# Designing a nanobody against YdaS

The target is the putative transcriptional regulator YdaS from Escherichia coli.

Target sequence: MKKENYSFKQACAVVGGQSAMARLLGVSPPSVNQWIKGVRQLPAERCPAIERATRGEVLCEELRPDIDWSYLRRSACCSQNMSVKQLNDSNKSSFDHT

Starting nanobody, numbered sequentially along its chain: DVQLVESGGGLVQPGGSLRLSCAASGFISSLKLMGWFRQAPGKEREFIGAITIRSDFTYYAVSEKGRFTISRDNSKNTLYLQMNSLRPEDTAVYYCAAALRGSGKYYEPEGMAYWGQGTLVTVSS

Here is the predicted structure of the unmutated complex.
């Protein structure tokens, strides 16, 4: 039972369409469509770049609600900068820790 | 807090049109989106569609057949649902709902933080 990722669909619209998102992320348009349709799960490591591309209109929490992004934001002293930096560093260490 | 009040429900003949309104008040800047759900007798609440507050991006459930249109007024405090070509199976209580930014479950009843009281639409000849 697949559900569309409506948040990622919104993100695509914000940046100018599925093709624009594909170019921004350096992926094929079919990959973008598969993530929208829920055929494949949108990779967590791409969420920060998508949030940045939408200038915060679509958040990581919305793109991948199964991940505890709110803990990262809440636990940091300077949560905005810390959360983004942690996720970027966590992309490197998520092979080790996630 | 946010309060939502629906209006515009009533009895309409098949093929007719009806426009529902949802007046929103309170701390609207905290919302990600506002949307419409409906619940027919004996069925679960069904997502119809939504509009995002910041970007005015509208989207509709796959089952929507182009008969319904969601919009907001210029103040963006009133959400509308224009329903055309109504059929008896559209008979339901229609609910306005709103989700907070960051909740992540925007298209299911469980993801809505605020609900209106509902307005009944009856489509009958």
């Amino acid at each position: 039972m697949k559900k569309e990722n409506y948040s990622f669909k919104q993100a695509c619209a914000v940046v100018g369409g599925q093709s624009a998102m594909a170019r921004l992320l350096g992926v094929s348009p079919p990959s973008v469509n598969q993530w929208i349709k829920g055929v494949r799960q949108l990779p967590a490591e791409r969420c920060p770049a998508i949030e940045r591309a939408t200038r915060g209109e679509v958040l990581c929490e919305e793109l991948r609600p199964d991940i505890d992004w709110s803990y990262l934001r809440r636990s940091a002293c300077c949560s905005q900068n810390m959360s983004v930096k942690q996720l970027n560093d966590s992309n490197k260490s998520s092979f080790d820790h996630t | 807090d946010v309060q939502l009040v629906e209006s515009g429900g009533g009895l309409v003949q098949p093929g007719g049109s009806l426009r529902l309104s949802c007046a929103a008040s309170g701390f609207i800047s905290s919302l990600k989106l506002m949307g419409w759900f409906r619940q027919a007798p004996g069925k679960e609440r069904e997502f119809i569609g939504a509009i995002t507050i910041r970007s005015d991006f509208t989207y509709y459930a796959v089952s929507e057949k182009g008969r319904f249109t969601i919009s907001r007024d210029n103040s963006k405090n009133t959400l509308y649902l224009q329903m055309n070509s109504l059929r008896p199976e559209d008979t339901a209580v229609y609910y306005c709902a709103a989700a907070l930014r960051g909740s992540g479950k925007y298209y299911e009843p469980e993801g809505m933080a605020y609900w209106g009281q509902g307005t009944l639409v009856t489509v009958s000849s």

All structures and binding outcomes here are computed predictions, not measurements.

## CDR3 near the target's Glu62 and Pro65

The first mutant carries p.Tyr106Asn, replacing a CDR3 tyrosine that lies against the target's Glu62 and hydrogen-bonds to it. It is a slightly better predicted binder than the starting design and becomes the incumbent, the best design so far, on which the next mutant is built. Asn106 only grazes the target's Ser7 and Glu62, so the contacts do not explain the gain.

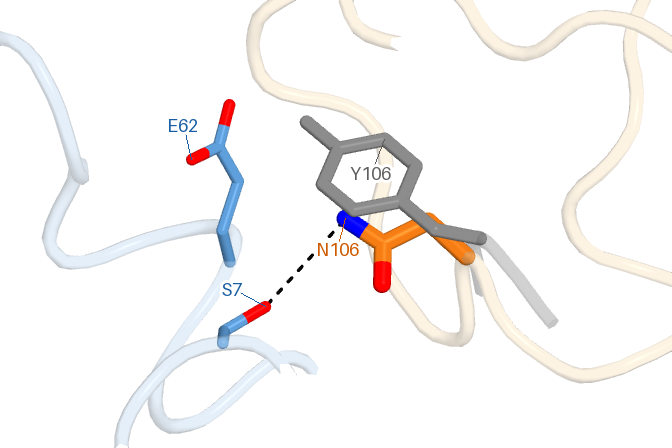
The p.Tyr106Asn change, with the old side chain in gray, the new one in orange and the target's Ser7 and Glu62 in blue. The close-ups each come from a single predicted structure, whose polar contacts are dashed; the description keeps to bonds found in a majority of the models.

Next door, p.Lys105Tyr replaces a lysine that has no lasting contact with the target. Predicted binding is about the same, and the incumbent stays. Tyr105 finds no steady partner either. The nanobody shifts, gaining and losing contacts elsewhere, and these may cancel out.

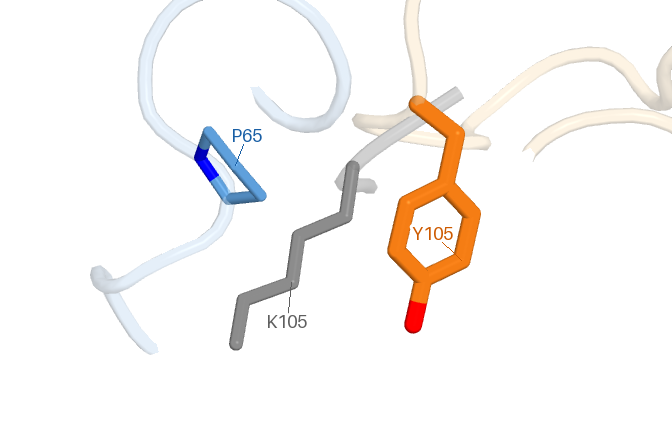
The p.Lys105Tyr change, shown with the target's Pro65.

## The loops facing the target's Gln10 and Glu62

In CDR2, Phe57 rests on Lys9, Gln10 and Ala13 of a target helix. With p.Phe57Gln, the nanobody is a poorer predicted binder, and the change is dropped. No reliable pose emerges, but a polar amide is probably a weak substitute for a ring that covers nonpolar parts of the helix.

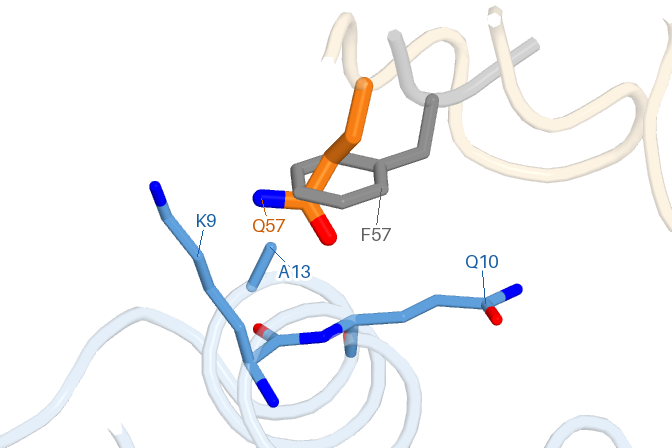
The p.Phe57Gln change with the target's Lys9, Gln10 and Ala13.

The change p.Gly102Asn adds a side chain to a CDR3 residue whose backbone hydrogen-bonds to the target's Glu62. This mutant is a far poorer predicted binder, so glycine stays. The complex cannot be modelled with confidence. Glycine allows close approach and unusual backbone angles, and the loop may need either.

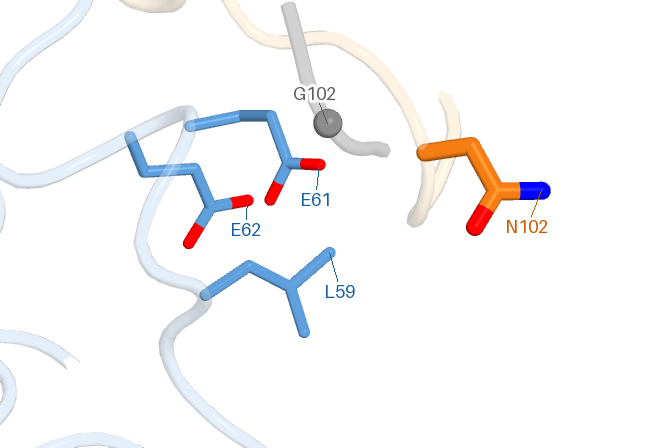
The p.Gly102Asn change with the target's Leu59, Glu61 and Glu62.

Its neighbour Arg101 hydrogen-bonds to the backbone of the target's Gly56. Introducing p.Arg101His gives a poorer predicted binder, which is set aside. Its placement is uncertain, though histidine plausibly lacks the reach for that bond and gives up a positive charge near an acidic surface.

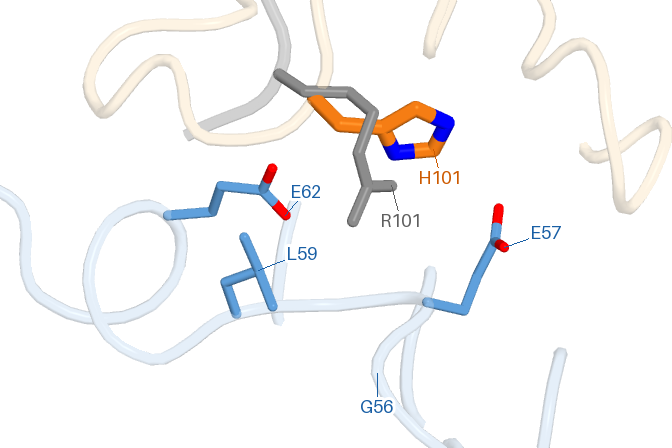
The p.Arg101His change with the target's Gly56, Glu57, Leu59 and Glu62.

Back in CDR2, p.Phe57Leu exchanges the ring on the target's Lys9, Gln10 and Ala13 for a branched hydrocarbon. The result is a comparable predicted binder, and the incumbent stands. Leu57 sits on the target's Ala13 and Val14, while the binder loses hydrogen bonds to Gln10 and a contact with Tyr6. Hydrophobic cover for this helix seems to matter more than aromaticity.

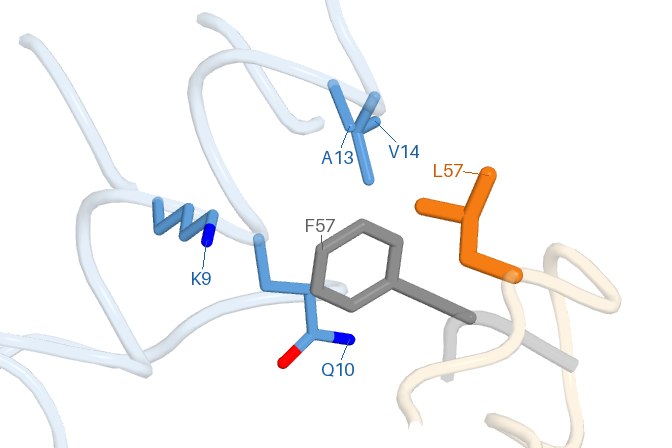
The p.Phe57Leu change with the target's Lys9, Gln10, Ala13 and Val14.

The change p.Phe57Tyr adds a hydroxyl to the same helix-facing ring. It makes neither a better nor a poorer predicted binder, so Phe57 remains. Tyrosine covers the target's Lys9, Gln10 and Ala13 just as phenylalanine does, suggesting that the hydroxyl contributes little.

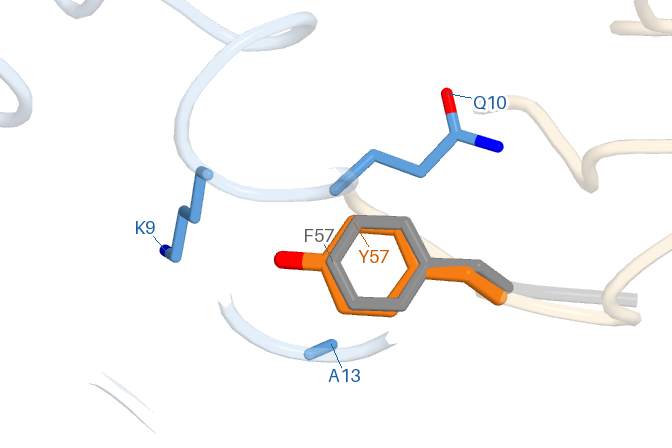
The p.Phe57Tyr change with the target's Lys9, Gln10 and Ala13.

In CDR1, p.Lys32Tyr replaces a lysine that lies against the target's Glu62, forms a salt bridge with it, and hydrogen-bonds to Gln10 and the backbone of Glu57. A poorer predicted binder results, and lysine is kept. There is no trustworthy pose to inspect, but a neutral tyrosine cannot form the salt bridge, a likely cost.

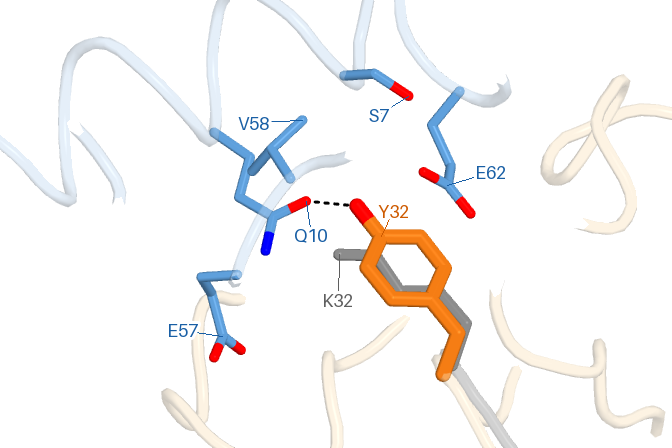
The p.Lys32Tyr change with the target's Ser7, Gln10, Glu57, Val58 and Glu62.

## Around the target's Lys3 and Glu57

Tyr107 in CDR3 leans on the target's Tyr6. The p.Tyr107Asp mutant is a better predicted binder and becomes the incumbent, with Asn106 carried along. Asp107 still touches Tyr6 and adds a salt bridge to the target's Lys3, which the binder's Glu108 also engages. The extra charge pair probably accounts for the gain.

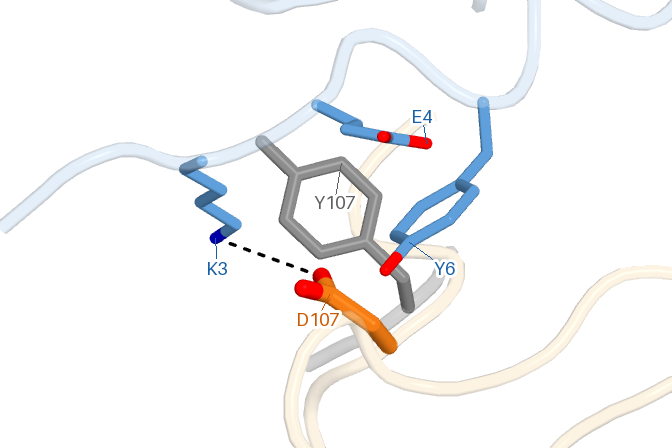
The p.Tyr107Asp change with the target's Lys3, Glu4 and Tyr6.

In CDR2, p.Ser55Asp alters a serine that hydrogen-bonds to the target's Gln10 and, through its own backbone, to Glu57. Predicted binding hardly moves, and serine stays. Asp55 bonds to Gln10 and rests against it, but brings a negative charge close to Glu57. That repulsion, with contacts lost elsewhere, may offset the added packing.

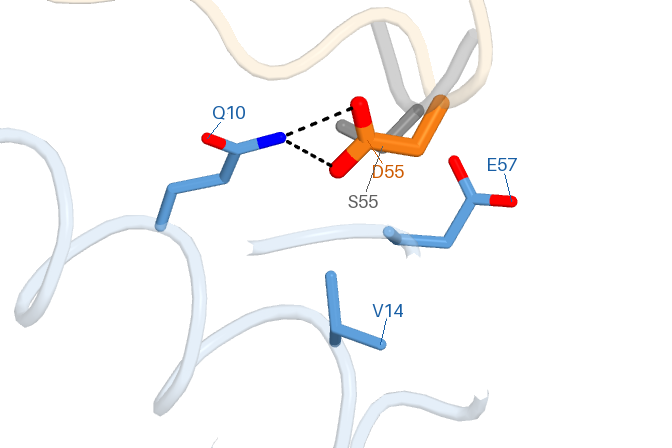
The p.Ser55Asp change with the target's Gln10, Val14 and Glu57.

## CDR3 along the target's Glu62 to Asp66

The change p.Gly102Ile puts a branched, nonpolar side chain where the binder's backbone bonds to the target's Glu62. It yields a far poorer predicted binder and is discarded. No dependable pose is found. Since polar asparagine and nonpolar isoleucine both do badly, the constraint is more likely space or backbone shape than polarity.

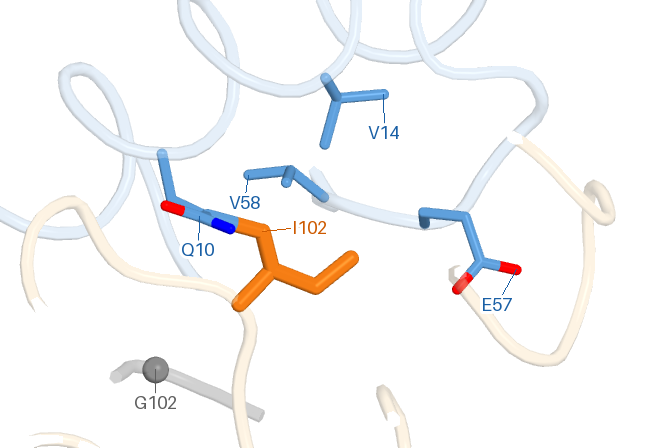
The p.Gly102Ile change, with the old binder overlaid on the new pose and the target's Gln10, Val14, Glu57 and Val58 drawn.

Now p.Lys105Tyr is tried in the design containing Asp107, where Lys105 still has no steady partner. This time the mutant is a slightly better predicted binder and takes over as incumbent. Tyr105 lies on the target's Pro65 and hydrogen-bonds to the backbone of Asp66, which probably supplies the gain. Meanwhile the binder's Lys32 moves its hydrogen bond from the target's Gln10 to Ser7, and the binder's Asn106 loses one to Ser7. The same change can thus behave differently in a different background.

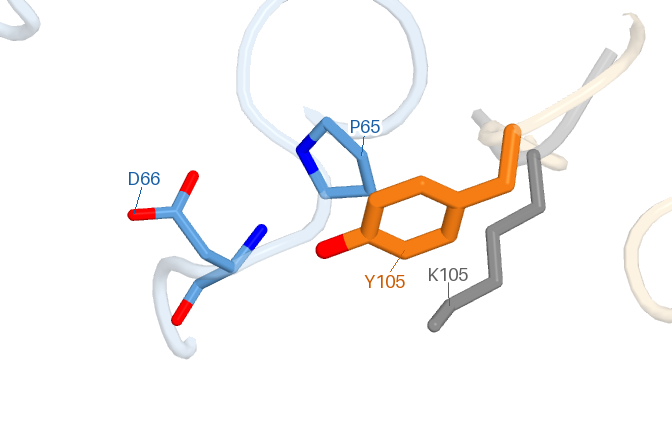
The p.Lys105Tyr change with the target's Pro65 and Asp66.

## Side chains beside the target's Gln10 and Glu62

Thr52 in CDR2 sits against the target's Gln10, and p.Thr52Gln lengthens this side chain. The mutant is a far poorer predicted binder, so threonine stays. Its binding geometry is unresolved, but glutamine may simply be too long for the space beside the helix.

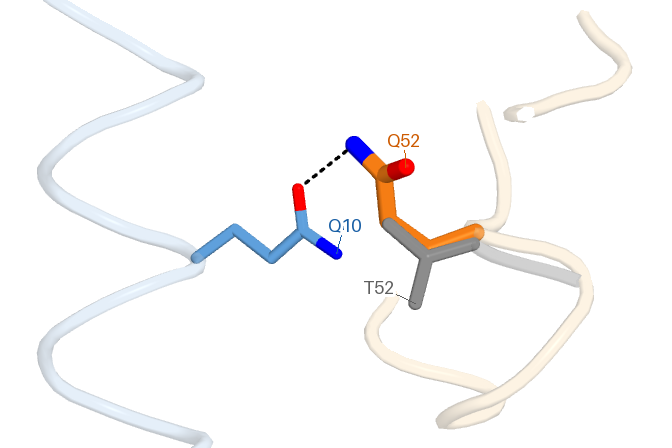
The p.Thr52Gln change with the target's Gln10.

In CDR3, p.Ser103Arg replaces a serine that only brushes the target's Glu62. As a predicted binder it is level with the incumbent, which is retained. Arg103 also makes only glancing contact with Glu62, although a few contacts rearrange elsewhere. An opposite charge apparently adds little when it forms no salt bridge.

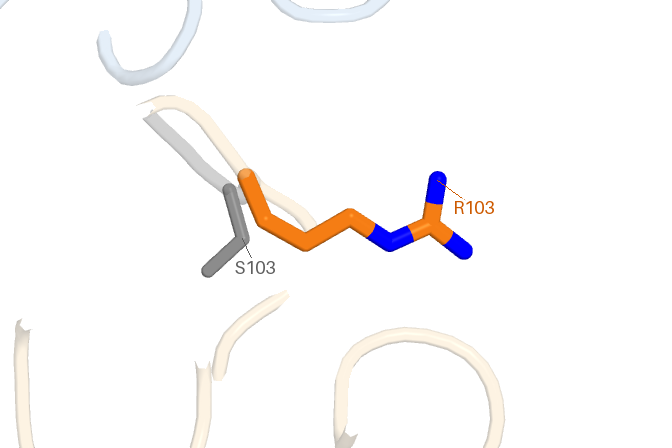
The p.Ser103Arg change, with no target residue near enough to draw.

With p.Thr52Ser, the threonine against the target's Gln10 loses a methyl group. This gives an equivalent predicted binder and is not carried forward. Ser52 scarcely reaches Gln10, which suggests that fitting the space matters more here than the contact itself.

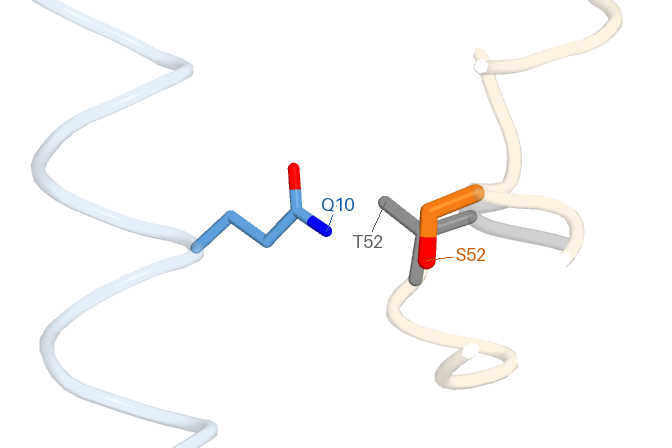
The p.Thr52Ser change with the target's Gln10.

## Contacts across the three CDRs

The change p.Lys32His replaces the CDR1 lysine, which now hydrogen-bonds to the target's Ser7 while touching and salt-bridging Glu62. The nanobody becomes a poorer predicted binder, and Lys32 stays. His32 touches Glu62 and hydrogen-bonds to it, but forms no salt bridge. Histidine is mostly uncharged at neutral pH, so the missing charge is the likely cause.

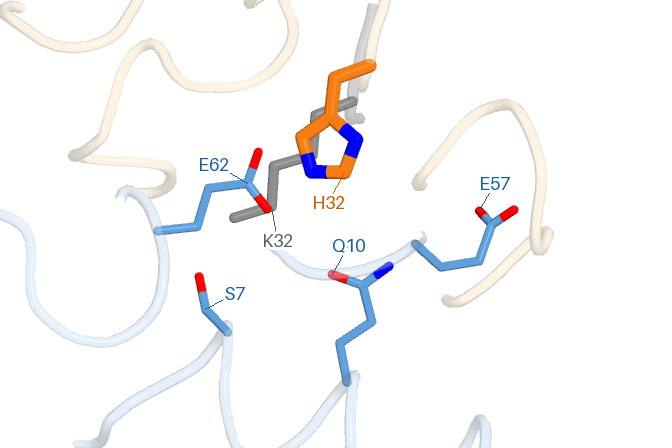
The p.Lys32His change with the target's Ser7, Gln10, Glu57 and Glu62.

In CDR3, p.Tyr105Val replaces the tyrosine that meets the target's Pro65 and the backbone of Asp66. It produces a poorer predicted binder and is not kept. Val105 holds no steady contact, presumably because it is too short to reach this target loop.

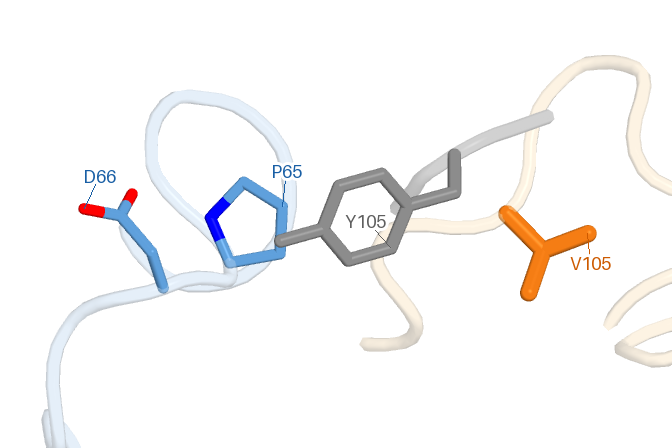
The p.Tyr105Val change with the target's Pro65 and Asp66.

Next, p.Lys32Tyr is tested in the current incumbent, removing the lysine that engages the target's Ser7 and Glu62. This mutant is a far poorer predicted binder, and the incumbent holds. Tyr32 hydrogen-bonds to the target's Gln10 and rests on Glu62, while the binder's Arg101 takes up a salt bridge to Glu62. That substitute bridge appears insufficient, suggesting that the charge, or lysine's slender shape, is needed at position 32 itself.

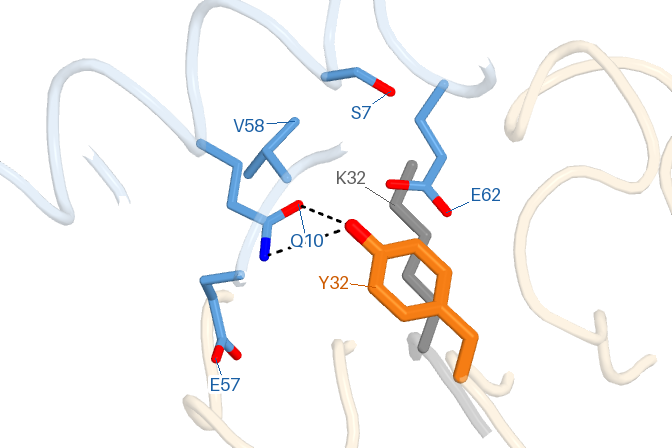
The p.Lys32Tyr change with the target's Ser7, Gln10, Glu57, Val58 and Glu62.

In CDR2, p.Thr52His places a ring where threonine touches the target's Gln10. The outcome is a far poorer predicted binder, so Thr52 remains. His52 both touches and hydrogen-bonds to Gln10, yet the binder's Lys32, Ser55 and Phe57 lose contacts with the target's Ser7, Glu57 and Ala13, respectively. The added bulk probably wins a local bond at the expense of the surrounding fit.

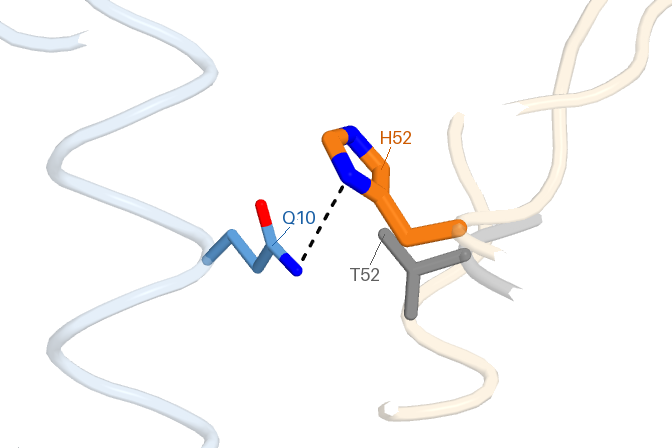
The p.Thr52His change with the target's Gln10.

## The interface as a whole

The best design combines p.Tyr106Asn, p.Tyr107Asp and p.Lys105Tyr, all in CDR3. It is a far better predicted binder than the starting nanobody, and its interface is modelled with moderate confidence.

Final sequence: DVQLVESGGGLVQPGGSLRLSCAASGFISSLKLMGWFRQAPGKEREFIGAITIRSDFTYYAVSEKGRFTISRDNSKNTLYLQMNSLRPEDTAVYYCAAALRGSGYNDEPEGMAYWGQGTLVTVSS

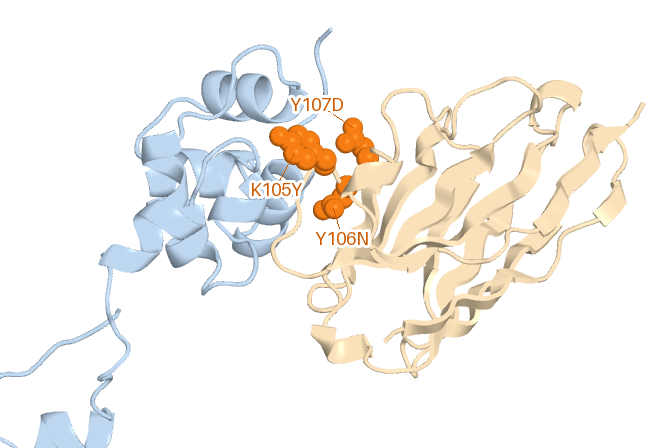
The final complex, with the target in pale blue, the binder in pale orange and the side chains that differ from the start as orange spheres.

The predictions favor a binder that meets the target's Glu62 with a lysine at position 32 and the backbone of a glycine at 102, while an arginine at 101 reaches the backbone of the target's Gly56. Against the target helix bearing Gln10, they favor a small residue at binder position 52, threonine or serine, and a hydrophobic surface at 57, where phenylalanine, tyrosine and leucine fare alike. Acidic residues at binder positions 107 and 108 suit the target's Lys3. With Asp107 present, a tyrosine at 105 extends the interface to the target's Pro65 and Asp66. Binder positions 55, 103 and 106 tolerate the changes tried.

For predicted binding, the changes to avoid are adding a side chain at 102, enlarging 52, giving up the long positive side chains at 32 or 101, putting a polar amide at 57, and shortening Tyr105 to valine.